# Side-chain substitutions in a minibinder against Holliday junction resolvase

The target was Holliday junction resolvase: MSSRKGYRSELEAVHEYEKRGWTVYKPQKTSKFGTQDIFGMFDLIALSPDGSEIHFVQVKSNSTHGFLKKLKDWREKHKVKKVEWRLMVRLDARKHETKWRIYR

The starting binder was: ETRLERQFKRQKKELENPEKSSSIAAKMMKFFVPSKEDQEKFFSQLEDFFKAFFEKGGNEESLSELFKEIDLSKLSDSVINFFMAFIGLLFSQ

This is the structural model for those sequences.
Amino acid sequence: MSSRKGYRSELEAVHEYEKRGWTVYKPQKTSKFGTQDIFGMFDLIALSPDGSEIHFVQVKSNSTHGFLKKLKDWREKHKVKKVEWRLMVRLDARKHETKWRIYR
Amino acid sequence: ETRLERQFKRQKKELENPEKSSSIAAKMMKFFVPSKEDQEKFFSQLEDFFKAFFEKGGNEESLSELFKEIDLSKLSDSVINFFMAFIGLLFSQ
Repeated sequence: MSSRKGYRSELEAVHEYEKRGWTVYKPQKTSKFGTQDIFGMFDLIALSPDGSEIHFVQVKSNSTHGFLKKLKDWREKHKVKKVEWRLMVRLDARKHETKWRIYR
Repeated sequence: ETRLERQFKRQKKELENPEKSSSIAAKMMKFFVPSKEDQEKFFSQLEDFFKAFFEKGGNEESLSELFKEIDLSKLSDSVINFFMAFIGLLFSQ
């Protein structure tokens, strides 16, 4: 997810969390040989305003791009009760609204 | 020494350097920890978890064991969320 459209989808996801008061960390993708994906898997971390919830989020545009199977396998391998491992798919916004499909 | 151990040492050094506050660990500590005493407790707990992780040969196959320890801990949700975020960033390379 390093295309210009993928980057915009990531920024829109950050905005979605921040307008709800969440603190979001999104690592910079600056290495030409390395990924800065969190756990090699997610684009961002979101912390709830009261610190009680944490989401690890992969962001995709238009479709899941096969990530849904990766997410399922990840959940089965790394069970942690207090963490939400999330896929957010940005759909086309025909009415100037961003639509999201969320898998968790 | 693994890549994760080098990353951890780097982040630990940033927390011990009073002039450097731009590190990921420092930013998260400011978010979660209102007092210096609590910062010292958080850092000590973090160090203990990672010391155990690296003593087991810490890598992706050991990560599930750290998650189990976190789930069984008596740590508050805020401490757990800090640990999870910190661990995630260490694995981000």

All structures and effects on binding described here were computed, not measured.

## The hydrophobic surface around target F39

The first variant combined binder substitutions S78R, A85V and G88L. In the starting parent, S78 grazed target G51, A85 rested on target I45, and G88 shared a backbone hydrogen bond with target F39. Predicted affinity fell sharply, and no reliable binding arrangement emerged. Enlarging two small interface residues may have crowded the surface, although no substitution was isolated.

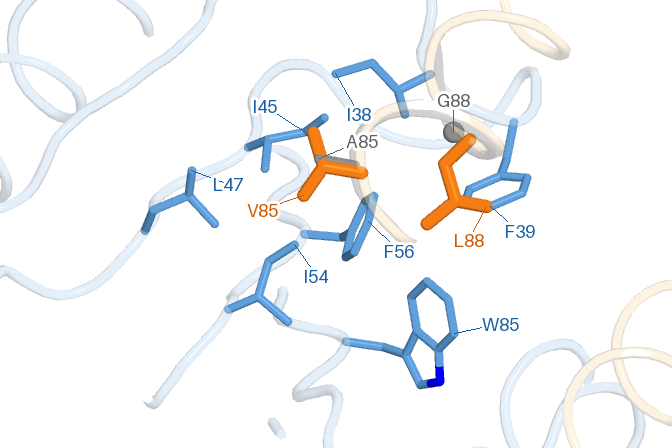
G88L and A85V on the parent's pose, with old side chains gray, new ones orange, and target residues including F39, I45 and L47 blue. Here and below, any dashes link polar atoms that lie close in one sampled model; the text follows the consensus of the predictions, so the two can differ.

I24Q, S64E and A85S altered residues that touched target Y25, hydrogen-bonded to target K77 and H78, and met target I45, respectively. This variant came out far behind in the prediction. Its contacts were uncertain, but making two nonpolar positions polar plausibly raised the cost of burying them.

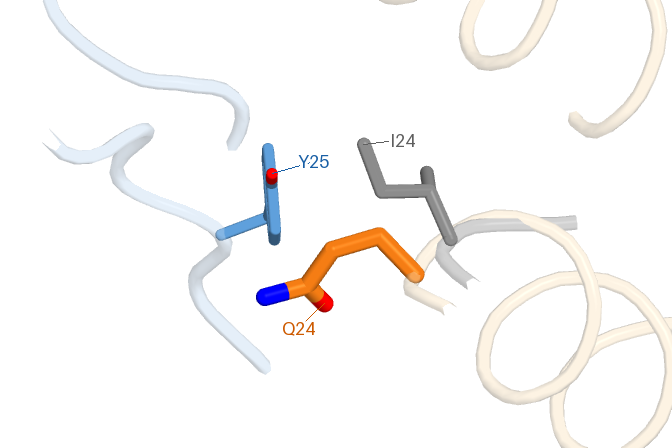
I24Q beside target Y25, overlaid on the parent's pose.

F91Y added a hydroxyl to the binder ring lying against target F39. The variant was predicted to bind much more weakly and could not be placed reliably. The hydroxyl may have been shielded from water without finding a hydrogen-bond partner.

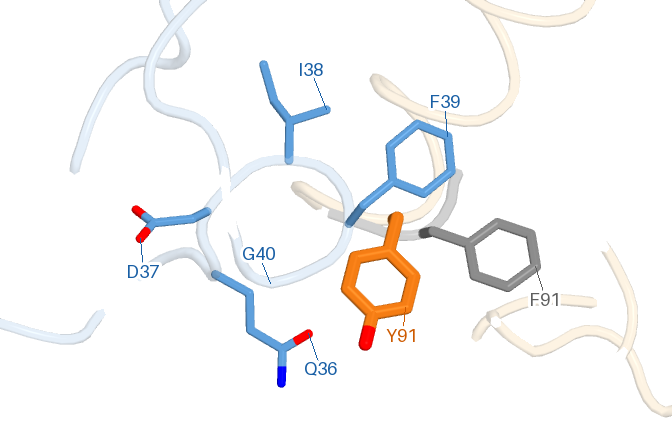
F91Y near target Q36, D37, I38 and F39.

Next came P18F, L63F and L89M. Binder P18 lay in a loop without a persistent target contact, whereas L63 touched target F39 and H78, and L89 touched target Y25 and I45. Predicted affinity dropped steeply, leaving no dependable complex to inspect. Excess bulk at 63 or a loosened loop could have contributed.

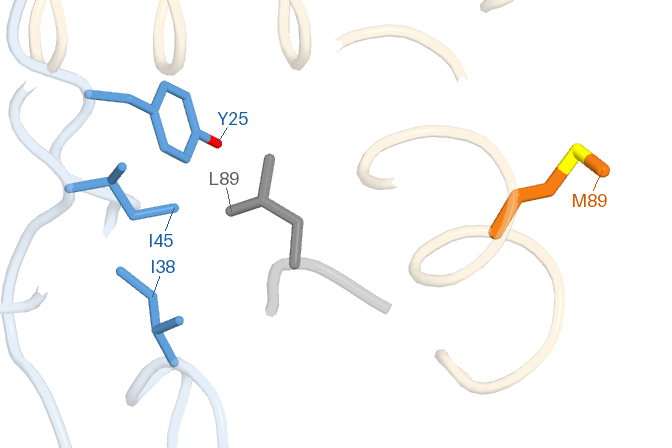
L89M with target Y25, I38 and I45, overlaid on the parent's pose.

L89M was also combined with D71I and F91E, which replaced the ring against target F39. Binder D71 had contacted target V80 and K81, hydrogen-bonding to the latter's backbone. The variant came out behind in the prediction, with its placement unresolved. Isoleucine offered no side-chain hydrogen bond, and glutamate was probably a poor partner for phenylalanine.

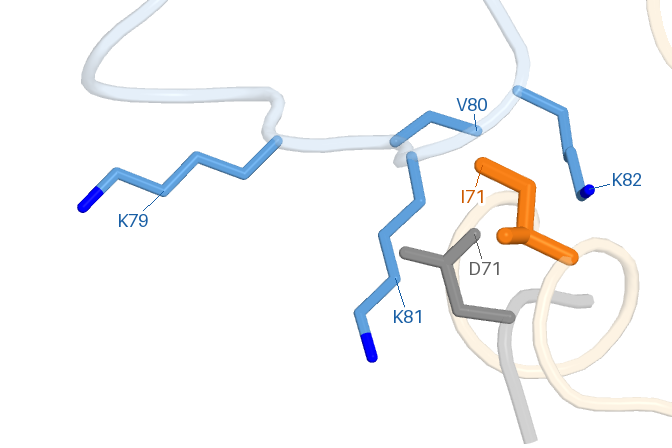
D71I along target K79 to K82, overlaid on the parent's pose.

L63F and M84F introduced rings at the leucine beside target F39 and H78 and at the methionine nestled among target F56, V80, V83 and W85. A large fall in predicted affinity followed. No trustworthy pose was obtained, but since both substitutions remained hydrophobic, shape was a likelier cause than polarity.

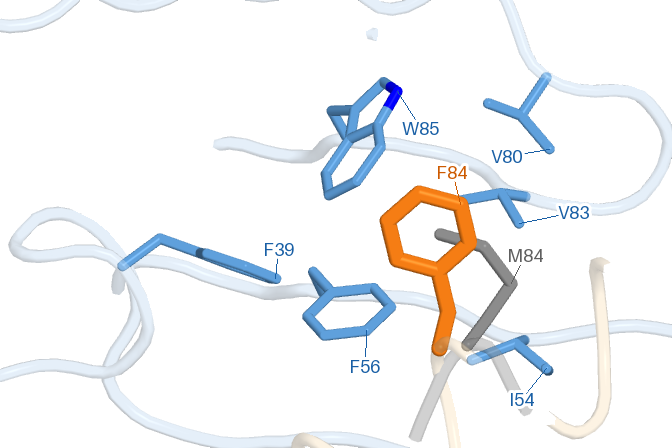
M84F among target F56, V80, V83 and W85.

## The target's D50 loop, W85 pocket and polar rim

S78K lengthened the binder serine that only brushed target G51. Predicted affinity rose, and this variant became the parent. K78 hydrogen-bonded to the backbone of target D50, suggesting that its reach, and perhaps its charge, suited this acidic loop. Elsewhere, binder F91 gained a backbone hydrogen bond with target F39, while binder S92 bonded to target Y25 and touched target P27.

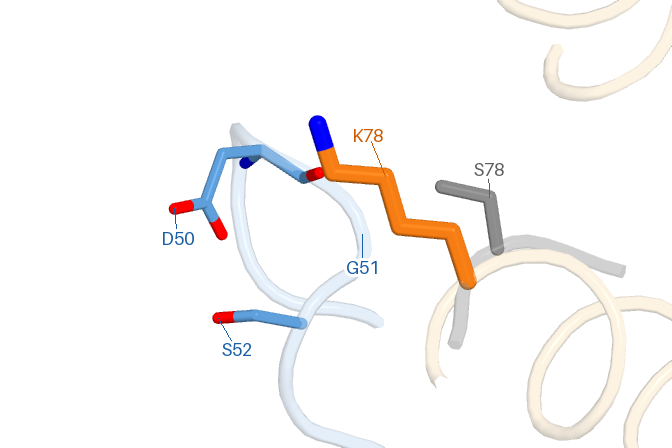
S78K beside target D50, G51 and S52.

On this background, L63M changed a contact with target F39, and M84V shortened the residue in the target pocket of F56, V80, V83 and W85. The pair was predicted to bind far more weakly. Although the pose was uncertain, valine was probably too short for the pocket and less favorable in a helix.

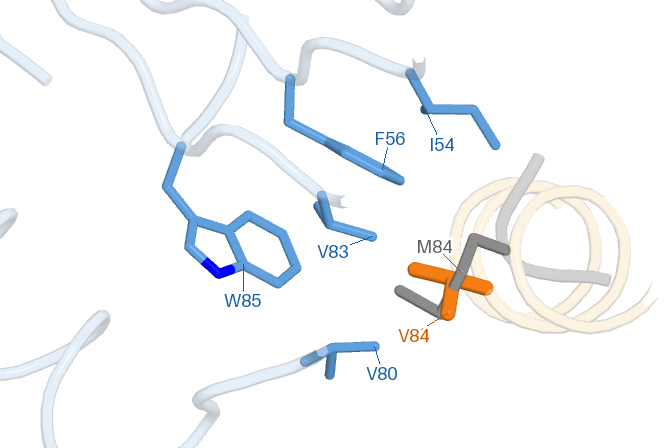
M84V with target I54, F56, V80, V83 and W85.

M84Y changed the same pocket residue, alongside S64D at the serine that hydrogen-bonded to target H78 and the backbone of target K77. The prediction put this variant far behind, without a credible complex. Tyrosine may have been too bulky and polar for the pocket, though the aspartate could also have been responsible.

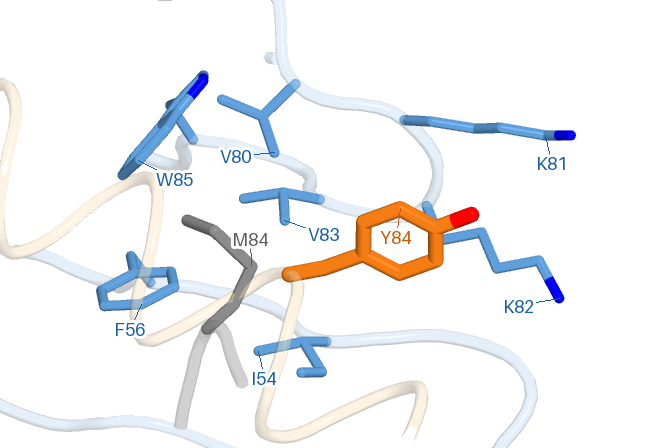
M84Y with target F56, V80, V83 and W85.

F31K and K68N replaced two binder residues that lacked persistent target contacts in the parent. Predicted affinity rose markedly, and both were carried forward. K31 hydrogen-bonded to target T23, and N68 to the backbones of target K77 and K79. Binder F32 also reached target T23, while some contacts lapsed, including binder F67 with target W85. The new polar pairings probably helped, but their contributions could not be separated.

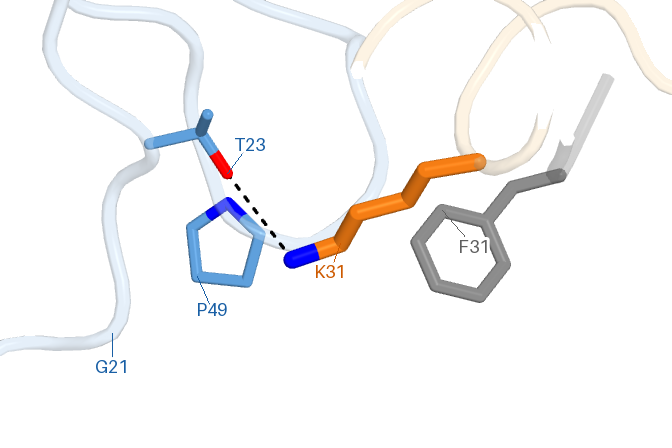
F31K near target G21, T23 and P49.

L63E placed a charge at the binder leucine adjoining target F39. The variant was predicted to bind much more weakly. E63 still touched F39, but binder F32 lost target T23 and binder N68 lost its bonds to the target backbone. Removing water from a carboxylate beside a nonpolar ring was the likely penalty.

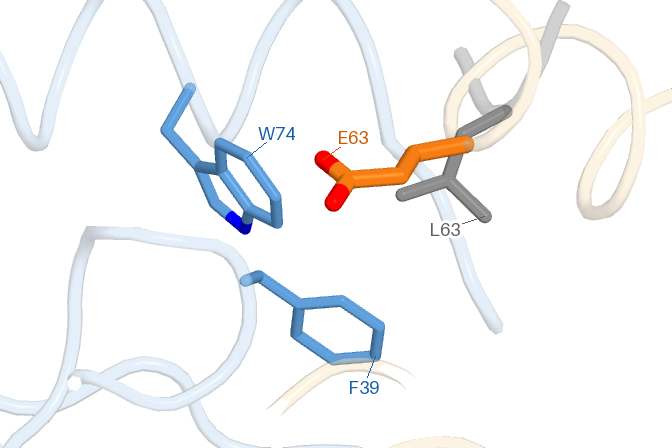
L63E with target F39 and W74.

## The target strands around T23, L47 and I54

F32Y modified the binder ring that lay against target T23, L47, D50 and G51. Predicted affinity was essentially unchanged, so the parent was retained. Y32 kept those contacts and hydrogen-bonded to target T23 and the backbones of target L47 and S48, while binder K78 lost its hold on target D50. The gains and losses may have cancelled.

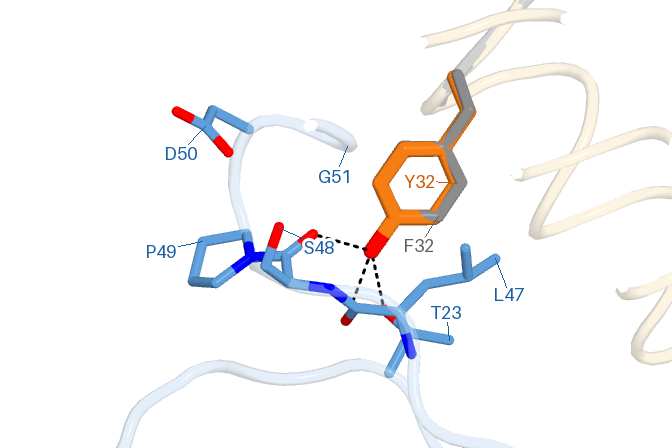
F32Y among target T23, L47, S48 and D50.

F32V removed that ring, accompanied by D77E and K78V. Binder D77 had formed a salt bridge with target K82, and K78 had engaged target D50 and G51. This combination came out far behind in the prediction. E77 preserved the salt bridge, but V32 made no lasting contact, V78 kept only target G51, and binder N68 lost its hydrogen bonds. The valines were probably too short to cover this surface.

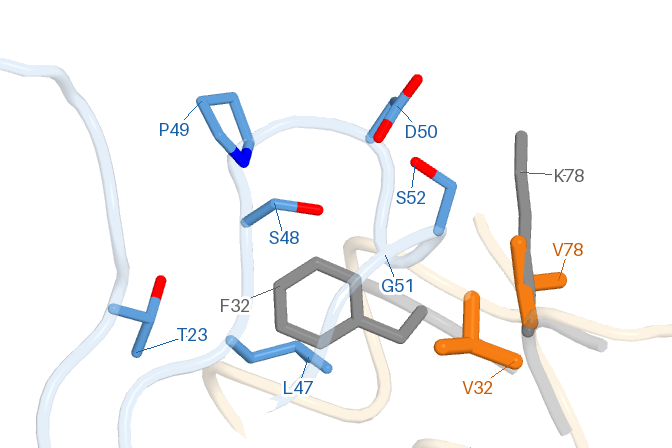
F32V and K78V near target T23, L47, D50 and G51.

F82Y altered a binder residue at the edge of contact with target L47. The prediction was about level with the parent, which was kept. Y82 had no consistent target partner, so its hydroxyl presumably had little to contribute.

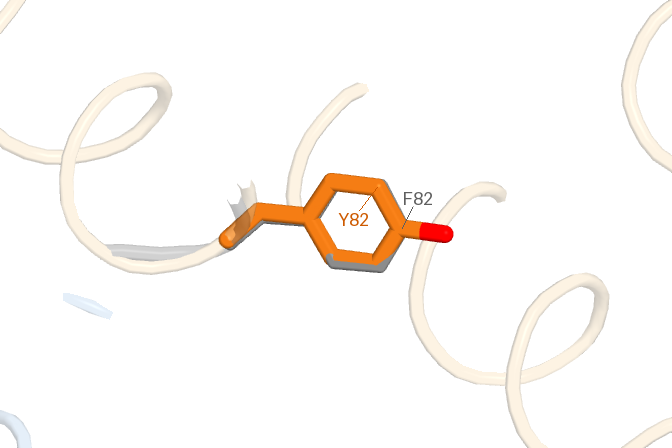
F82Y, with no target residue near enough to be drawn.

M28R, N68D and M84T were introduced together. Binder M28 had touched target L47, N68 had bonded to target K77 and K79, and M84 had contacted target F56, V80 and V83. Predicted affinity fell heavily. The binder adopted a different pose in which none of the new residues held a stable contact, plausibly because hydrophobic anchors had become charged or polar.

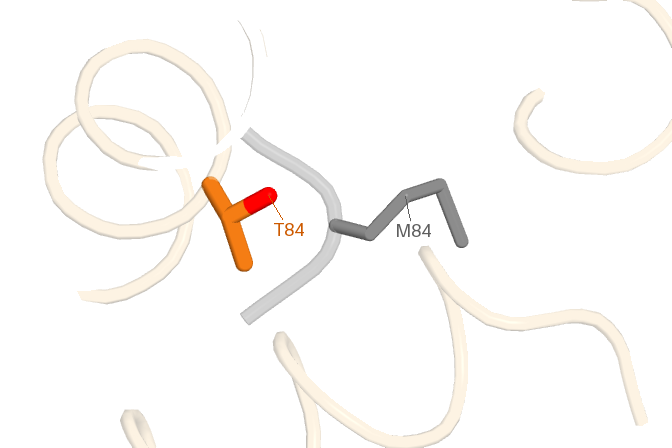
M84T, with the parent overlaid on the variant's pose and no target residue within drawing range.

I24M exchanged one hydrophobic side chain for another against target Y25. Predicted binding scarcely moved, and isoleucine was retained. Methionine met the same ring, suggesting that this contact did not require a branched shape.

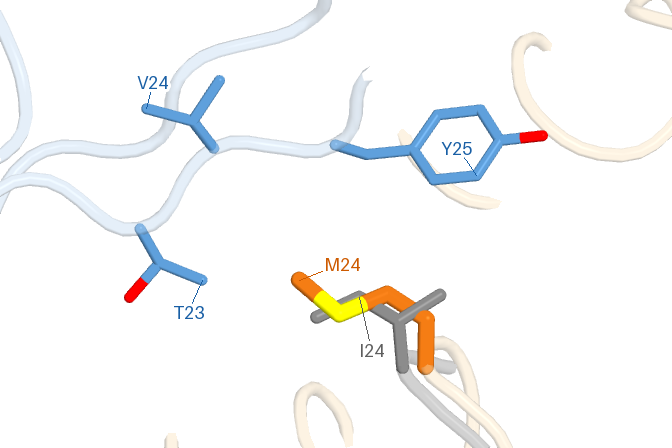
I24M beside target T23, V24 and Y25.

K78R replaced the lysine that touched target D50 and G51 and bonded to the D50 backbone. The variant drew roughly even in the prediction and was not adopted. Arginine kept both contacts without the hydrogen bond, implying that length or positive charge mattered more than that particular bond.

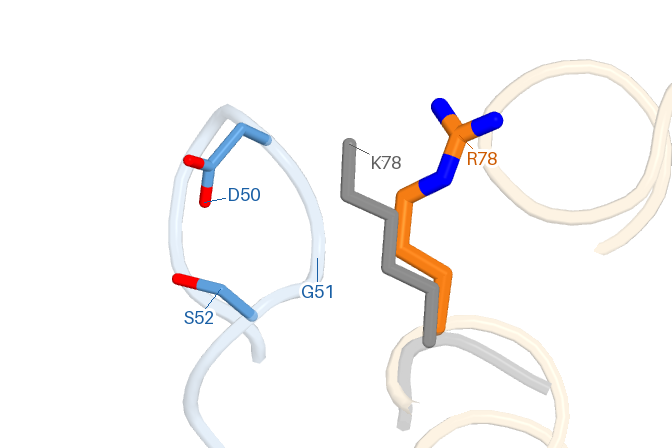
K78R beside target D50, G51 and S52.

I24P, at the contact with target Y25, was paired with F32Y, at the contact with target T23, L47, D50 and G51. The variant was predicted to bind far more weakly. P24 still met target Y25, and Y32 bonded to the backbone of target S48, but Y32 no longer reached target T23 and binder N68 lost its bonds. Because F32Y alone had been neutral, proline was the likely cause, perhaps by distorting its helix.

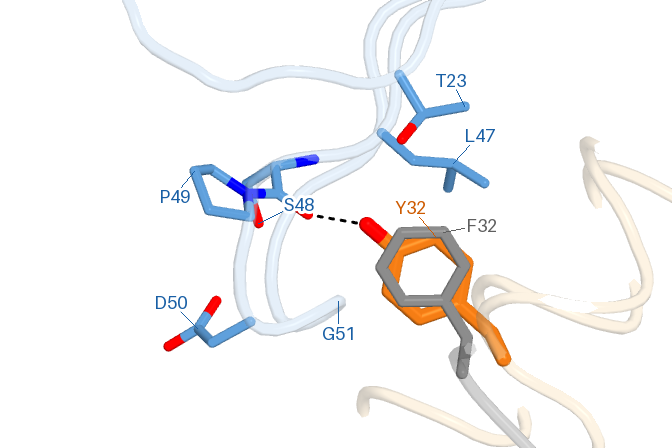
F32Y with target T23, L47, S48 and G51.

L72I, N81V and L89M were tested together. Binder L72 had no regular target partner, N81 touched target I54 and bonded to the backbones of target G51 and S52, and L89 rested on target Y25. The variant was predicted to bind more tightly and became the parent. V81 lay against target L47, G51, S52, E53 and I54, while M89 kept target Y25 and I72 remained uninvolved. Binder F67 and D71 regained target W85 and V80, respectively. Binder N68 lost its hydrogen bonds here too, so their loss alone was unlikely to explain the earlier falls. Broader nonpolar contact at 81 was a plausible source of the gain, but was not isolated.

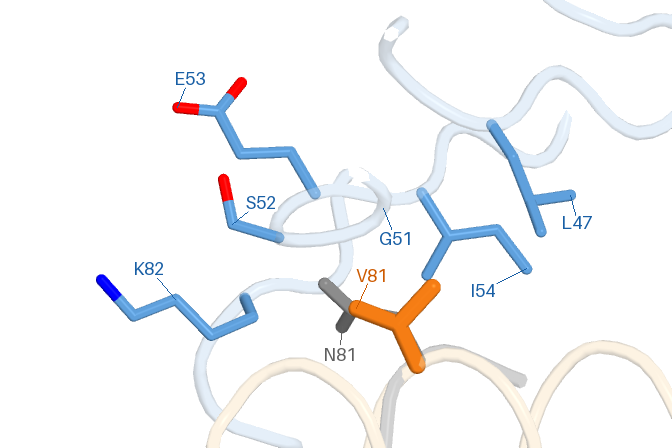
N81V among target L47, G51, S52, E53 and I54.

## The interface as a whole

The best design carried F31K, K68N, L72I, S78K, N81V and L89M, and came out far ahead of the start in the prediction, with a confidently modelled interface.

Its sequence was: ETRLERQFKRQKKELENPEKSSSIAAKMMKKFVPSKEDQEKFFSQLEDFFKAFFEKGGNEESLSELFNEIDISKLSDKVIVFFMAFIGMLFSQ

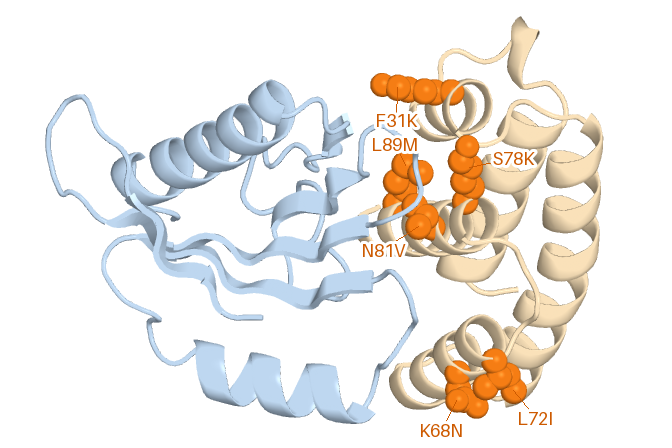
The final complex, with the target pale blue, the binder pale orange and the substituted side chains as orange spheres.

The predictions favored a hydrophobic core of closely matched shape. Binder M84 filled the pocket around target F56 and W85, while binder L63, F67, I87 and F91 surrounded target F39. An aromatic residue at binder position 32, together with M28, V81 and a small A85, covered the region of target L47. Aliphatic residues or methionine at binder positions 24 and 89 met target Y25. At the rim, the favored designs had a long basic residue at 78 near target D50, lysine at 31 for target T23, an acid at 77 for target K82, and hydrogen bonds from D71 and S92 to target K81 and Y25.

The predictions disfavored an acid at binder position 63, tyrosine at 91 and, probably, proline at 24. Every variant that replaced M84, A85 or G88, or shortened F32, also fell far behind, although always with other substitutions present. Extra hydrogen bonds did not by themselves raise predicted affinity, and the favored designs added polar contacts at the rim while keeping the core nonpolar.